The surface that this binder covered was built from helices: a long strip mixing greasy, polar and charged side chains, and beside it a patch from later in the chain. It belonged to a DUF484 family protein from Corallincola. All structures and binding effects described here came from predictions, with nothing measured at the bench.

Target sequence: MSEQSSEEVVLAELDDIRVSEYLAQHPDFFAQHPELLSELRLPHAERGTISLTERQLTVLRQQNQQLKEEITELMSMASRNEKIFRVYSQLYTDLLSCHQISEVQKLLQQHLAEQLGLPVVALRLFDYAGDRQLTLIRDDAEQVLTRRLGGGSCYFGRLGQQEQWLLFGEKTVESAALLLIGEPGEAHGILAIGSHDAHHFEPDMDSLLVDQLRALLSTLLPRLLTADE

Starting binder: MLEEIAELIGRVIENVINMLELIGKVYERSKNSEYPEDDEKILKILIKRAKAQIKHLKSVIKLYKFVKRLKEEEEKS

Predicted structure:
Amino acid sequence: MSEQSSEEVVLAELDDIRVSEYLAQHPDFFAQHPELLSELRLPHAERGTISLTERQLTVLRQQNQQLKEEITELMSMASRNEKIFRVYSQLYTDLLSCHQISEVQKLLQQHLAEQLGLPVVALRLFDYAGDRQLTLIRDDAEQVLTRRLGGGSCYFGRLGQQEQWLLFGEKTVESAALLLIGEPGEAHGILAIGSHDAHHFEPDMDSLLVDQLRALLSTLLPRLLTADE
Amino acid sequence: MLEEIAELIGRVIENVINMLELIGKVYERSKNSEYPEDDEKILKILIKRAKAQIKHLKSVIKLYKFVKRLKEEEEKS
């Protein structure tokens, strides 16, 4: 009597338990038999049965879609950064070629408003004898200097109605950046940049690019003020 | 996709070149400047800007290489 089972007896003894045990002991089984993946059917609560290959394709498509969305976001961020660097480079080039303070206000408005979408830009120089549109009496600005800048060089946030009138006149803004031109105690003026979006200039925002513009203007404007004499 | 990133790399390279040219112009003017301390401050600002642009360029090149590798893997399957 043979100890070996017949082929029919072996086939009749296969069941879910033995198959499950075999697959658990051979975790690479489907890697070695990829053609079987397309023929397997798995229960799907919402859509009946689907093949294992269809389930794997669904997961891969979801992962691929998420990756595409992440790449699109990274491209958008990189494109915004390129635009900001390009606009600031053009602005720096033009500012360093200025011979008159009147040119500085025009360049700031042109580059910041037209290319970066910052519709309200105001350069204000303390007790400036030239263009009245650029002049700000220091005593009138004392509350803004103390309340908003507080001995620092930058402020990001909201402004009160009186402060907005002082800096922007009839124009109103929902958020603003205030950049001290010069050093506290020896300041020459304020650059005020306003947005109609309350969330554009928030406290704690990254100020690196704005700080660099402030530093450049703090170096350049005293030279231009001296040359006007 | 890859073409858009390559065009962006080209624009970022142009931005770096333009900043380096501006640095060179300021440096040449600074040799006989009436305000040498101010010109030194301006150069430091521009150099810091150029370094930030180069870092940005490196990031966009990494993005390009990543997307290129993914596209090559899709073509293999």

The binder was a 77-residue miniprotein, two helices joined by a loop. Its tail lay near target I71 and M75, its middle crossed target E82, F85 and S89, and the region around its loop reached target L96 and R223. A script chose mutations to the binder in pairs, and each mutant was compared with the current lead, initially the starting design.

The first mutant, V12I/Q53L, scored level with the start and was not kept. On the first helix, isoleucine at 12 touched target E82 just as valine had. On the second, leucine at 53 still rested on target F85 but could not make glutamine's hydrogen bond to target S89. That bond may have been worth little, or a gain elsewhere may have offset it.

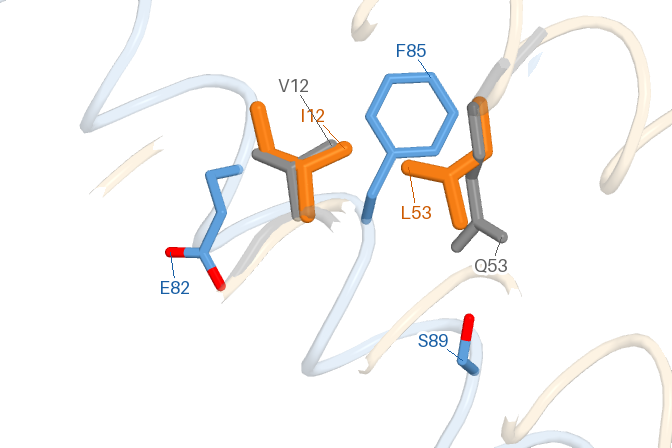
V12I and Q53L near target E82, F85 and S89, with old side chains in gray, new ones in orange and target residues in blue. Only one of the repeated predictions is pictured each time, with dashes for its possible hydrogen bonds; the discussion ignores those that don't recur across predictions.

H56Y/F66N scored far below the lead, and the prediction could no longer place the binder reliably. Binder H56 had sat among target A78, N81, E82 and F85, hydrogen bonding to the backbone of A78, while binder F66 had covered target L67 and I71. Tyrosine may have been too long for the first site, and asparagine offered little to the greasy second one.

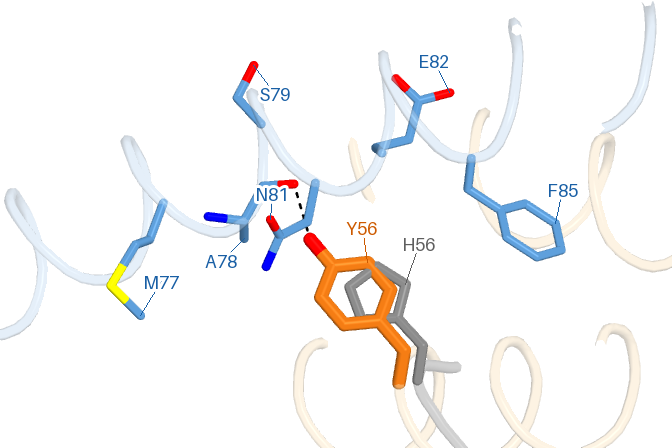
H56Y beside target A78, N81, E82 and F85.

R11I/L22I also fell far below, with no dependable binding mode. Both positions lay on the first helix, where R11 had formed a salt bridge with target E82 and L22 had nestled against target Y92, T93 and L96. Isoleucine erased the charge at one and moved the side chain's branch closer to the backbone at the other. Either could have done the damage.

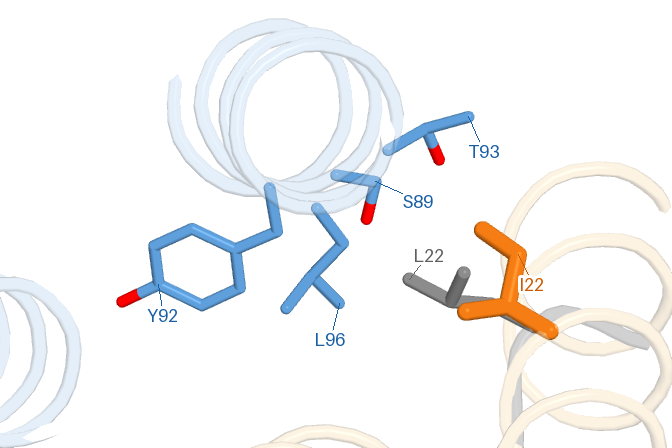
L22I near target Y92, T93 and L96, overlaid on the lead's pose.

With I42R/L63V, the design dropped far below the lead and its placement became uncertain. Binder I42, early in the second helix, had lain against target L96, L216 and T219, a largely nonpolar spot where a charge would probably be costly. Valine at 63 also shortened a side chain that had reached target L74.

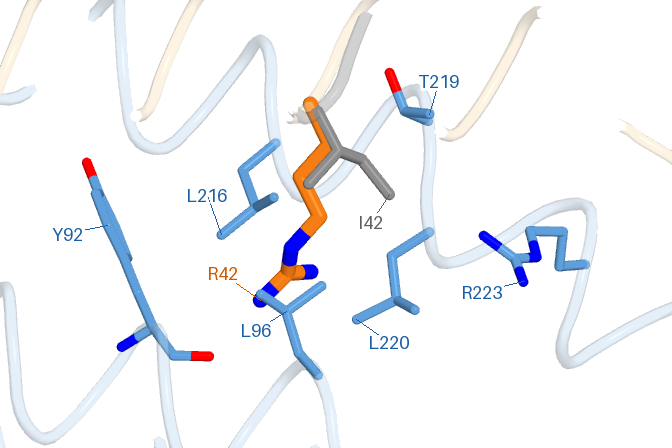
I42R among target L96, L216, T219 and R223, superimposed on the lead's pose.

E4A/L63F scored far below as well. Binder E4 had only grazed target M75, and binder L63 had leaned on target L74. A larger hydrophobic group seemed chemically reasonable beside a leucine, so the old contacts did not explain the loss, and there was no trustworthy new structure to inspect.

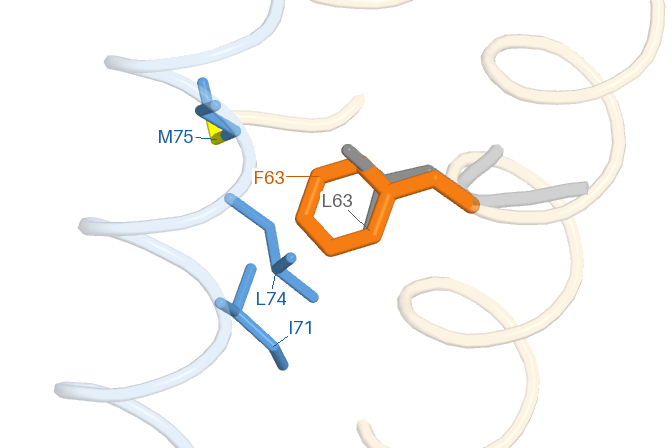
L63F near target I71, L74 and M75, placed on the lead's pose.

K41N/V60M landed far below the lead, again without a settled pose. These second-helix residues had been marginal, K41 brushing target T219 and V60 brushing target A78. Methionine might have crowded the target, and asparagine tends to weaken helices, but such light contacts offered no clear cause.

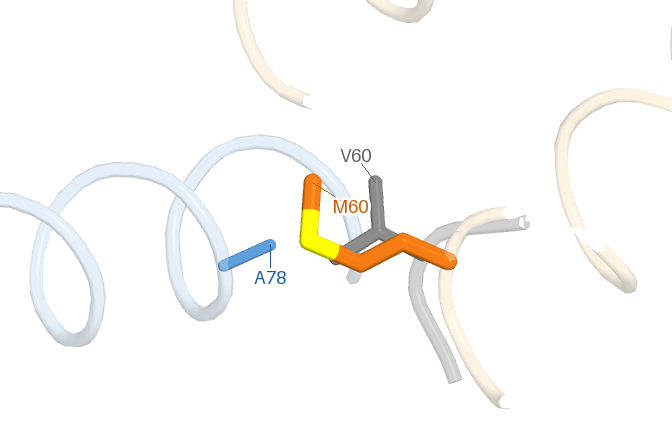
V60M next to target A78.

L22F/Y35F came in far below, and no convincing complex emerged. Phenylalanine put a rigid ring where leucine had fitted against target Y92, T93 and L96. In the loop, Y35F removed the hydroxyl from a ring lying on target R223. Given the earlier L22I mutant, position 22 looked sensitive to shape, though it had never been changed alone.

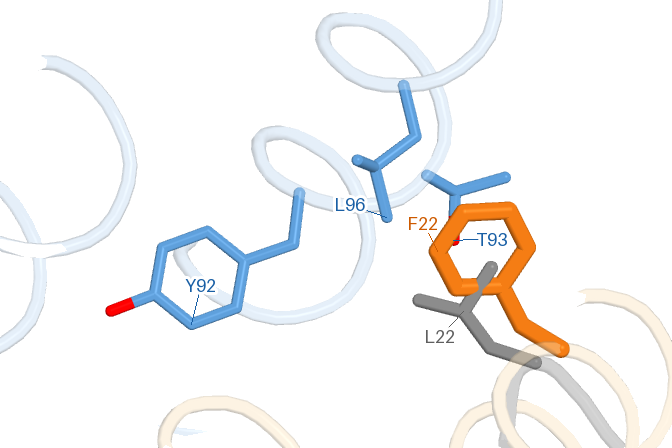
L22F against target Y92, T93 and L96, overlaid on the lead's pose.

For E4L/D39A, the score was far below the lead's and the docking was unreliable. Alanine at 39, on the second helix, abolished a salt bridge to target R223, while leucine replaced the glutamate at the fringe of target M75. Losing the bridge was a plausible cause, but both mutants that altered E4 had now fared badly, so that position remained suspect too.

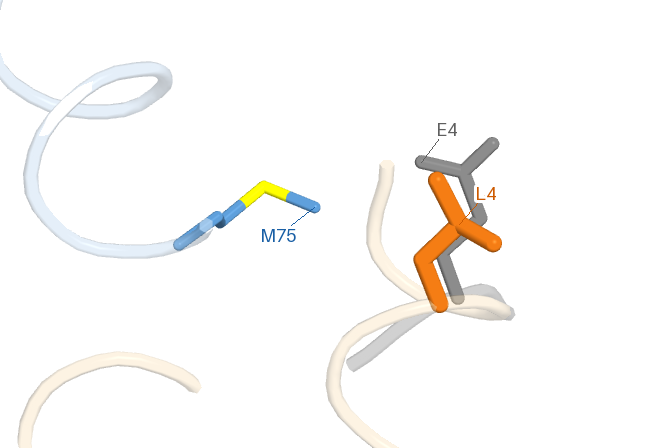
E4L beside target M75, shown on the lead's pose.

V12I/H56F scored above the start and became the current lead. Binder I12 stayed on target E82. Phenylalanine at 56 gave up histidine's backbone hydrogen bond but kept its contacts with target A78, N81, E82 and F85, suggesting that the site valued a flat, nonpolar ring more than that bond. H56F was the likelier contributor, since V12I had appeared in a neutral pair, though neither was tested alone. Elsewhere, binder K41 settled onto target T219 and binder L63 eased away from target L74.

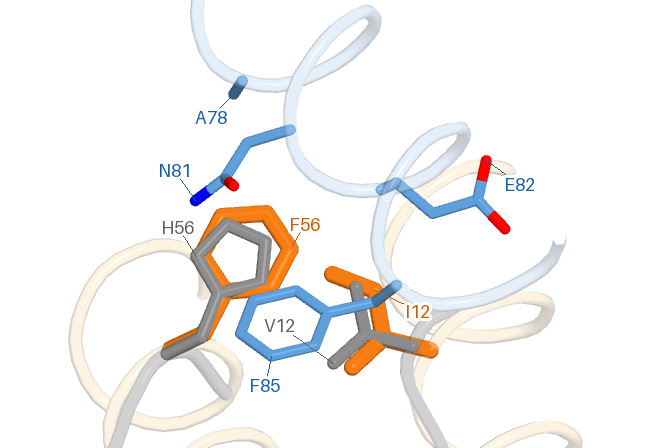
V12I and H56F with target A78, N81, E82 and F85.

I12V/I42L scored far below this new lead and lost its well-defined pose. The first mutation simply restored the valine that had served beside target E82 in the starting design. That pointed suspicion at leucine 42, which was as greasy as isoleucine but branched differently, and may have fitted poorly against target L96, L216 and T219.

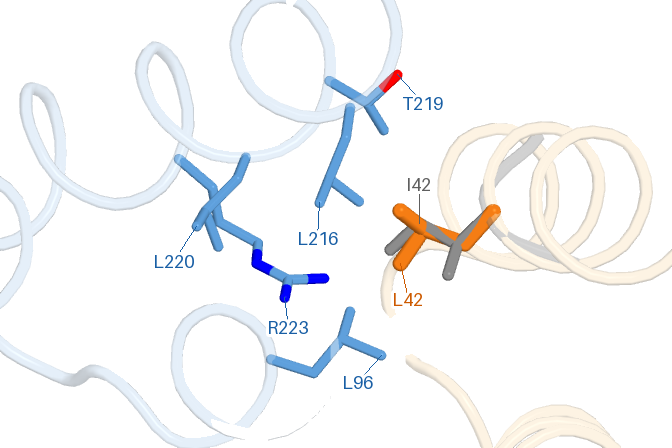
I42L among target L96, L216 and T219.

L22Y/F56L ended far below the lead, with the binder's position in doubt. Tyrosine brought bulk and a hydroxyl to the spot where binder L22 had met target T93 and L96. At 56, leucine removed the ring that had lain beside target F85. With both sites disturbed, the blame could not be divided.

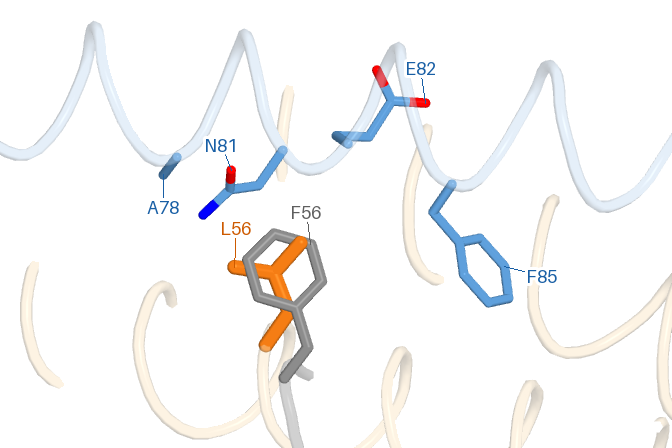
F56L near target A78, N81, E82 and F85.

R11Y/F56Y likewise scored far below and gave no credible arrangement. Position 11 again lost its positive charge opposite target E82. Position 56 gained only a hydroxyl, but tyrosine there had now featured in two large drops, hinting that the space around target A78 and N81 could not accommodate the longer, polar tip.

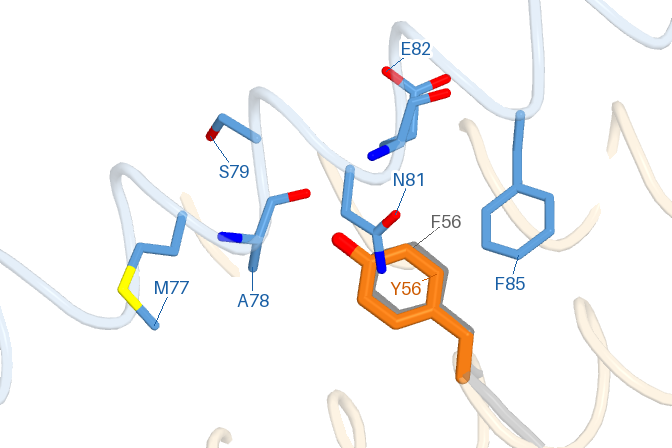
F56Y near target A78, N81, E82 and F85, superimposed on the lead's pose.

L8I/L46Y scored below the lead, by a smaller margin. On the first helix, isoleucine at 8 held on to target A78 and S79 but lost leucine's contacts with M75 and E82. On the second, tyrosine at 46 stayed against target Y92, hydrogen bonded to its backbone and reached target L216. Binder A52, however, left target F85, and binder R11 drew near the like-charged target R86. The added bond apparently did not repay these losses.

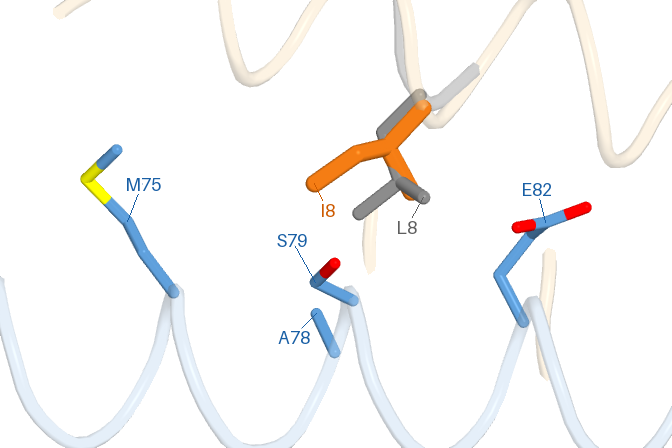
L8I with target M75, A78, S79 and E82, the old binder laid onto the new pose.

I42A/K55I sank far below the lead, leaving no reliable model of the complex. Binder K55, on the second helix, had made no consistent contact with the target. Alanine at 42 was the more obvious suspect, as its lone methyl group could hardly fill the space between target L96, L216 and T219.

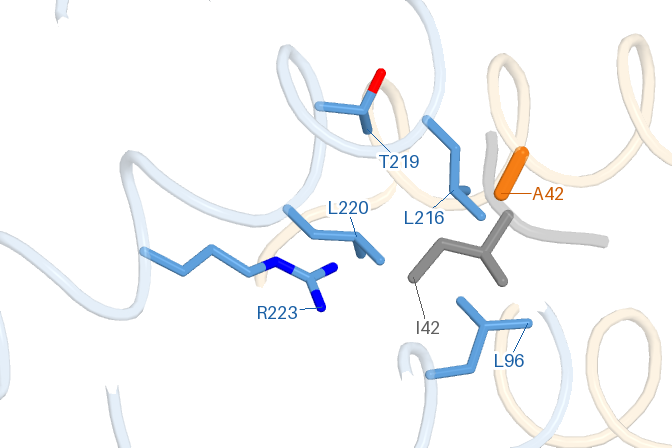
I42A facing target L96, L216 and T219.

F56L/E74R scored below the lead. Leucine at 56 still touched target A78, N81 and E82 but no longer met F85. Binder A52 also lost that ring, although binder N15 and M19 moved onto it. Near the binder's tail, arginine replaced a glutamate that had skimmed target N64 and K68, putting two positive charges close together. Both the missing ring and the repulsion could have weakened predicted binding.

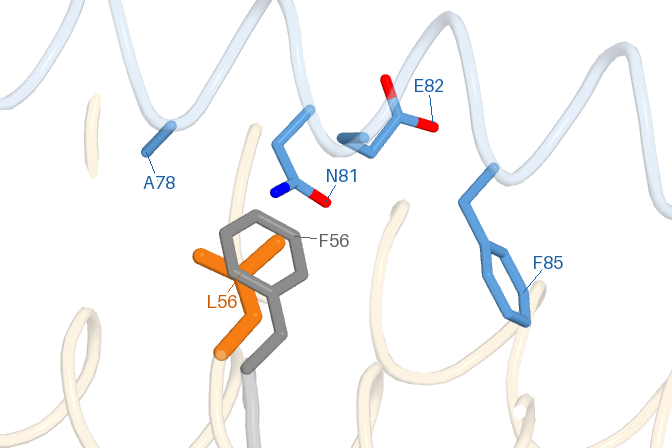
F56L beside target A78, N81, E82 and F85.

Q53L/L63F scored far above the lead and took its place. Binder L63 had by then been only lightly touching target L74 and M75, whereas phenylalanine spread across I71, L74 and M75. Leucine at 53 kept target F85 and dropped the hydrogen bond to target S89, which found a new partner in binder N15. N15 also exchanged its bond to target E82 for one to the backbone of F85.

Fuller coverage of the greasy patch was an appealing explanation. Yet Q53L had been part of a neutral pair and L63F part of a very poor one, so the gain probably depended on their company, perhaps including the I12 and F56 now present.

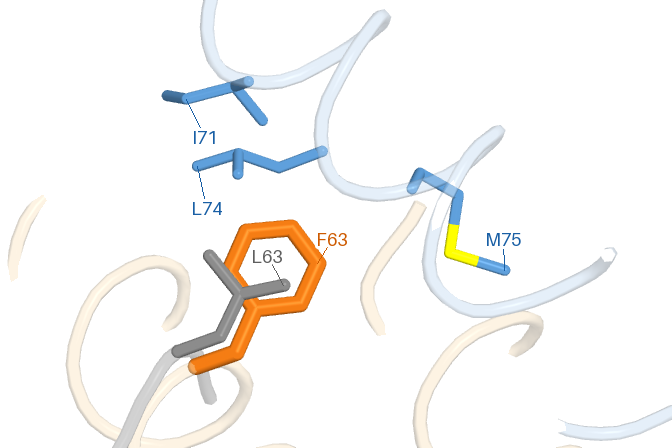
L63F with target I71, L74 and M75.

R11K/R49H scored above that design and was carried forward. Lysine at 11 stayed against target E82 without arginine's salt bridge, but also without its close approach to the positive target R86. On the second helix, histidine at 49 kept the contacts with target F85 and Y92 and traded a hydrogen bond to target Q212 for one to S89, while binder K48 came to rest on Q212. Reduced repulsion and a compact ring between two aromatics may each have helped.

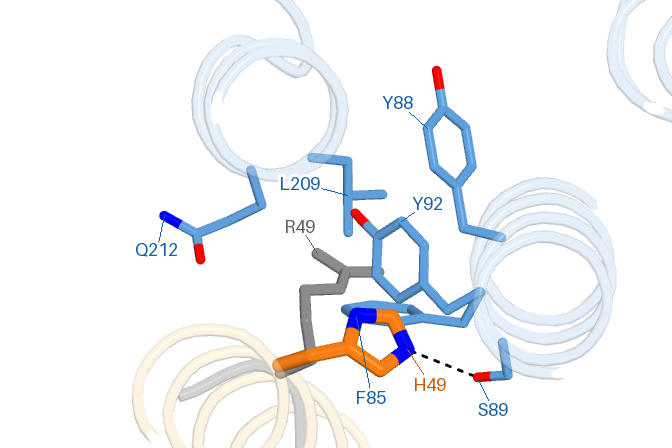
R49H among target F85, S89, Y92 and Q212.

I42E/L46A scored far below the current lead, and the pose could not be trusted. Glutamate placed a charge against target L96 and L216, and alanine cut back the leucine that had covered target Y92 and L96. Together they probably hollowed out one hydrophobic cluster.

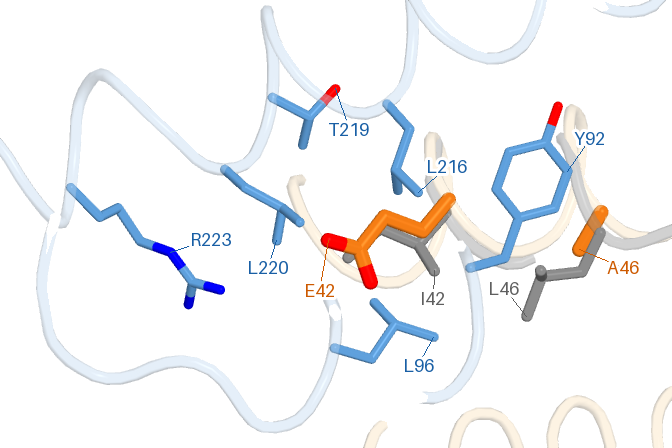
I42E and L46A near target Y92, L96 and L216, overlaid on the lead's pose.

The best design therefore carried R11K/V12I/R49H/Q53L/H56F/L63F. It scored far above the start, with a confidently predicted interface.

Final binder: MLEEIAELIGKIIENVINMLELIGKVYERSKNSEYPEDDEKILKILIKHAKALIKFLKSVIKFYKFVKRLKEEEEKS

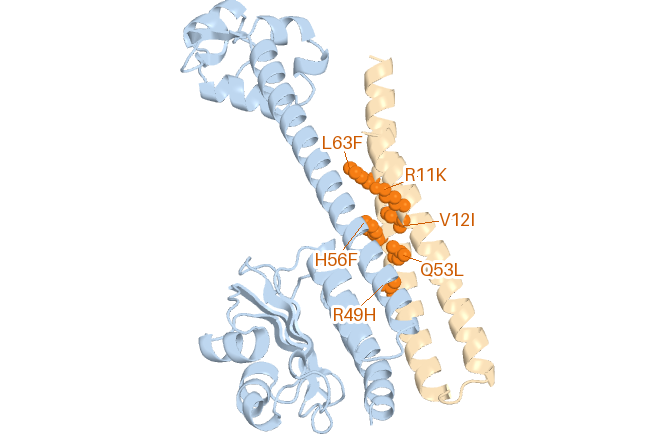
The final complex, with the target in pale blue, the binder in pale orange and side chains that differ from the start as orange spheres.

Although every lesson came from paired mutations, the predictions favored three well-fitted hydrophobic regions. At one end, binder F63 and F66 covered the patch around target I71. In the middle, binder H49, L53 and F56 surrounded target F85, with phenylalanine preferred at 56 over tyrosine or leucine. At the other end, binder L22, I42 and L46 gathered around target L96, and every mutant that replaced L22 or I42 scored far lower, even when the swap was conservative.

Among polar contacts, the favored design had a positive residue at 11 facing target E82, hydrogen bonding partners for target S89 at 15 and 49, and an acidic residue near target R223. The predictions argued against putting charge into the hydrophobic clusters, shrinking or reshaping their side chains around target L96, and bringing positive groups close to target K68 or R86.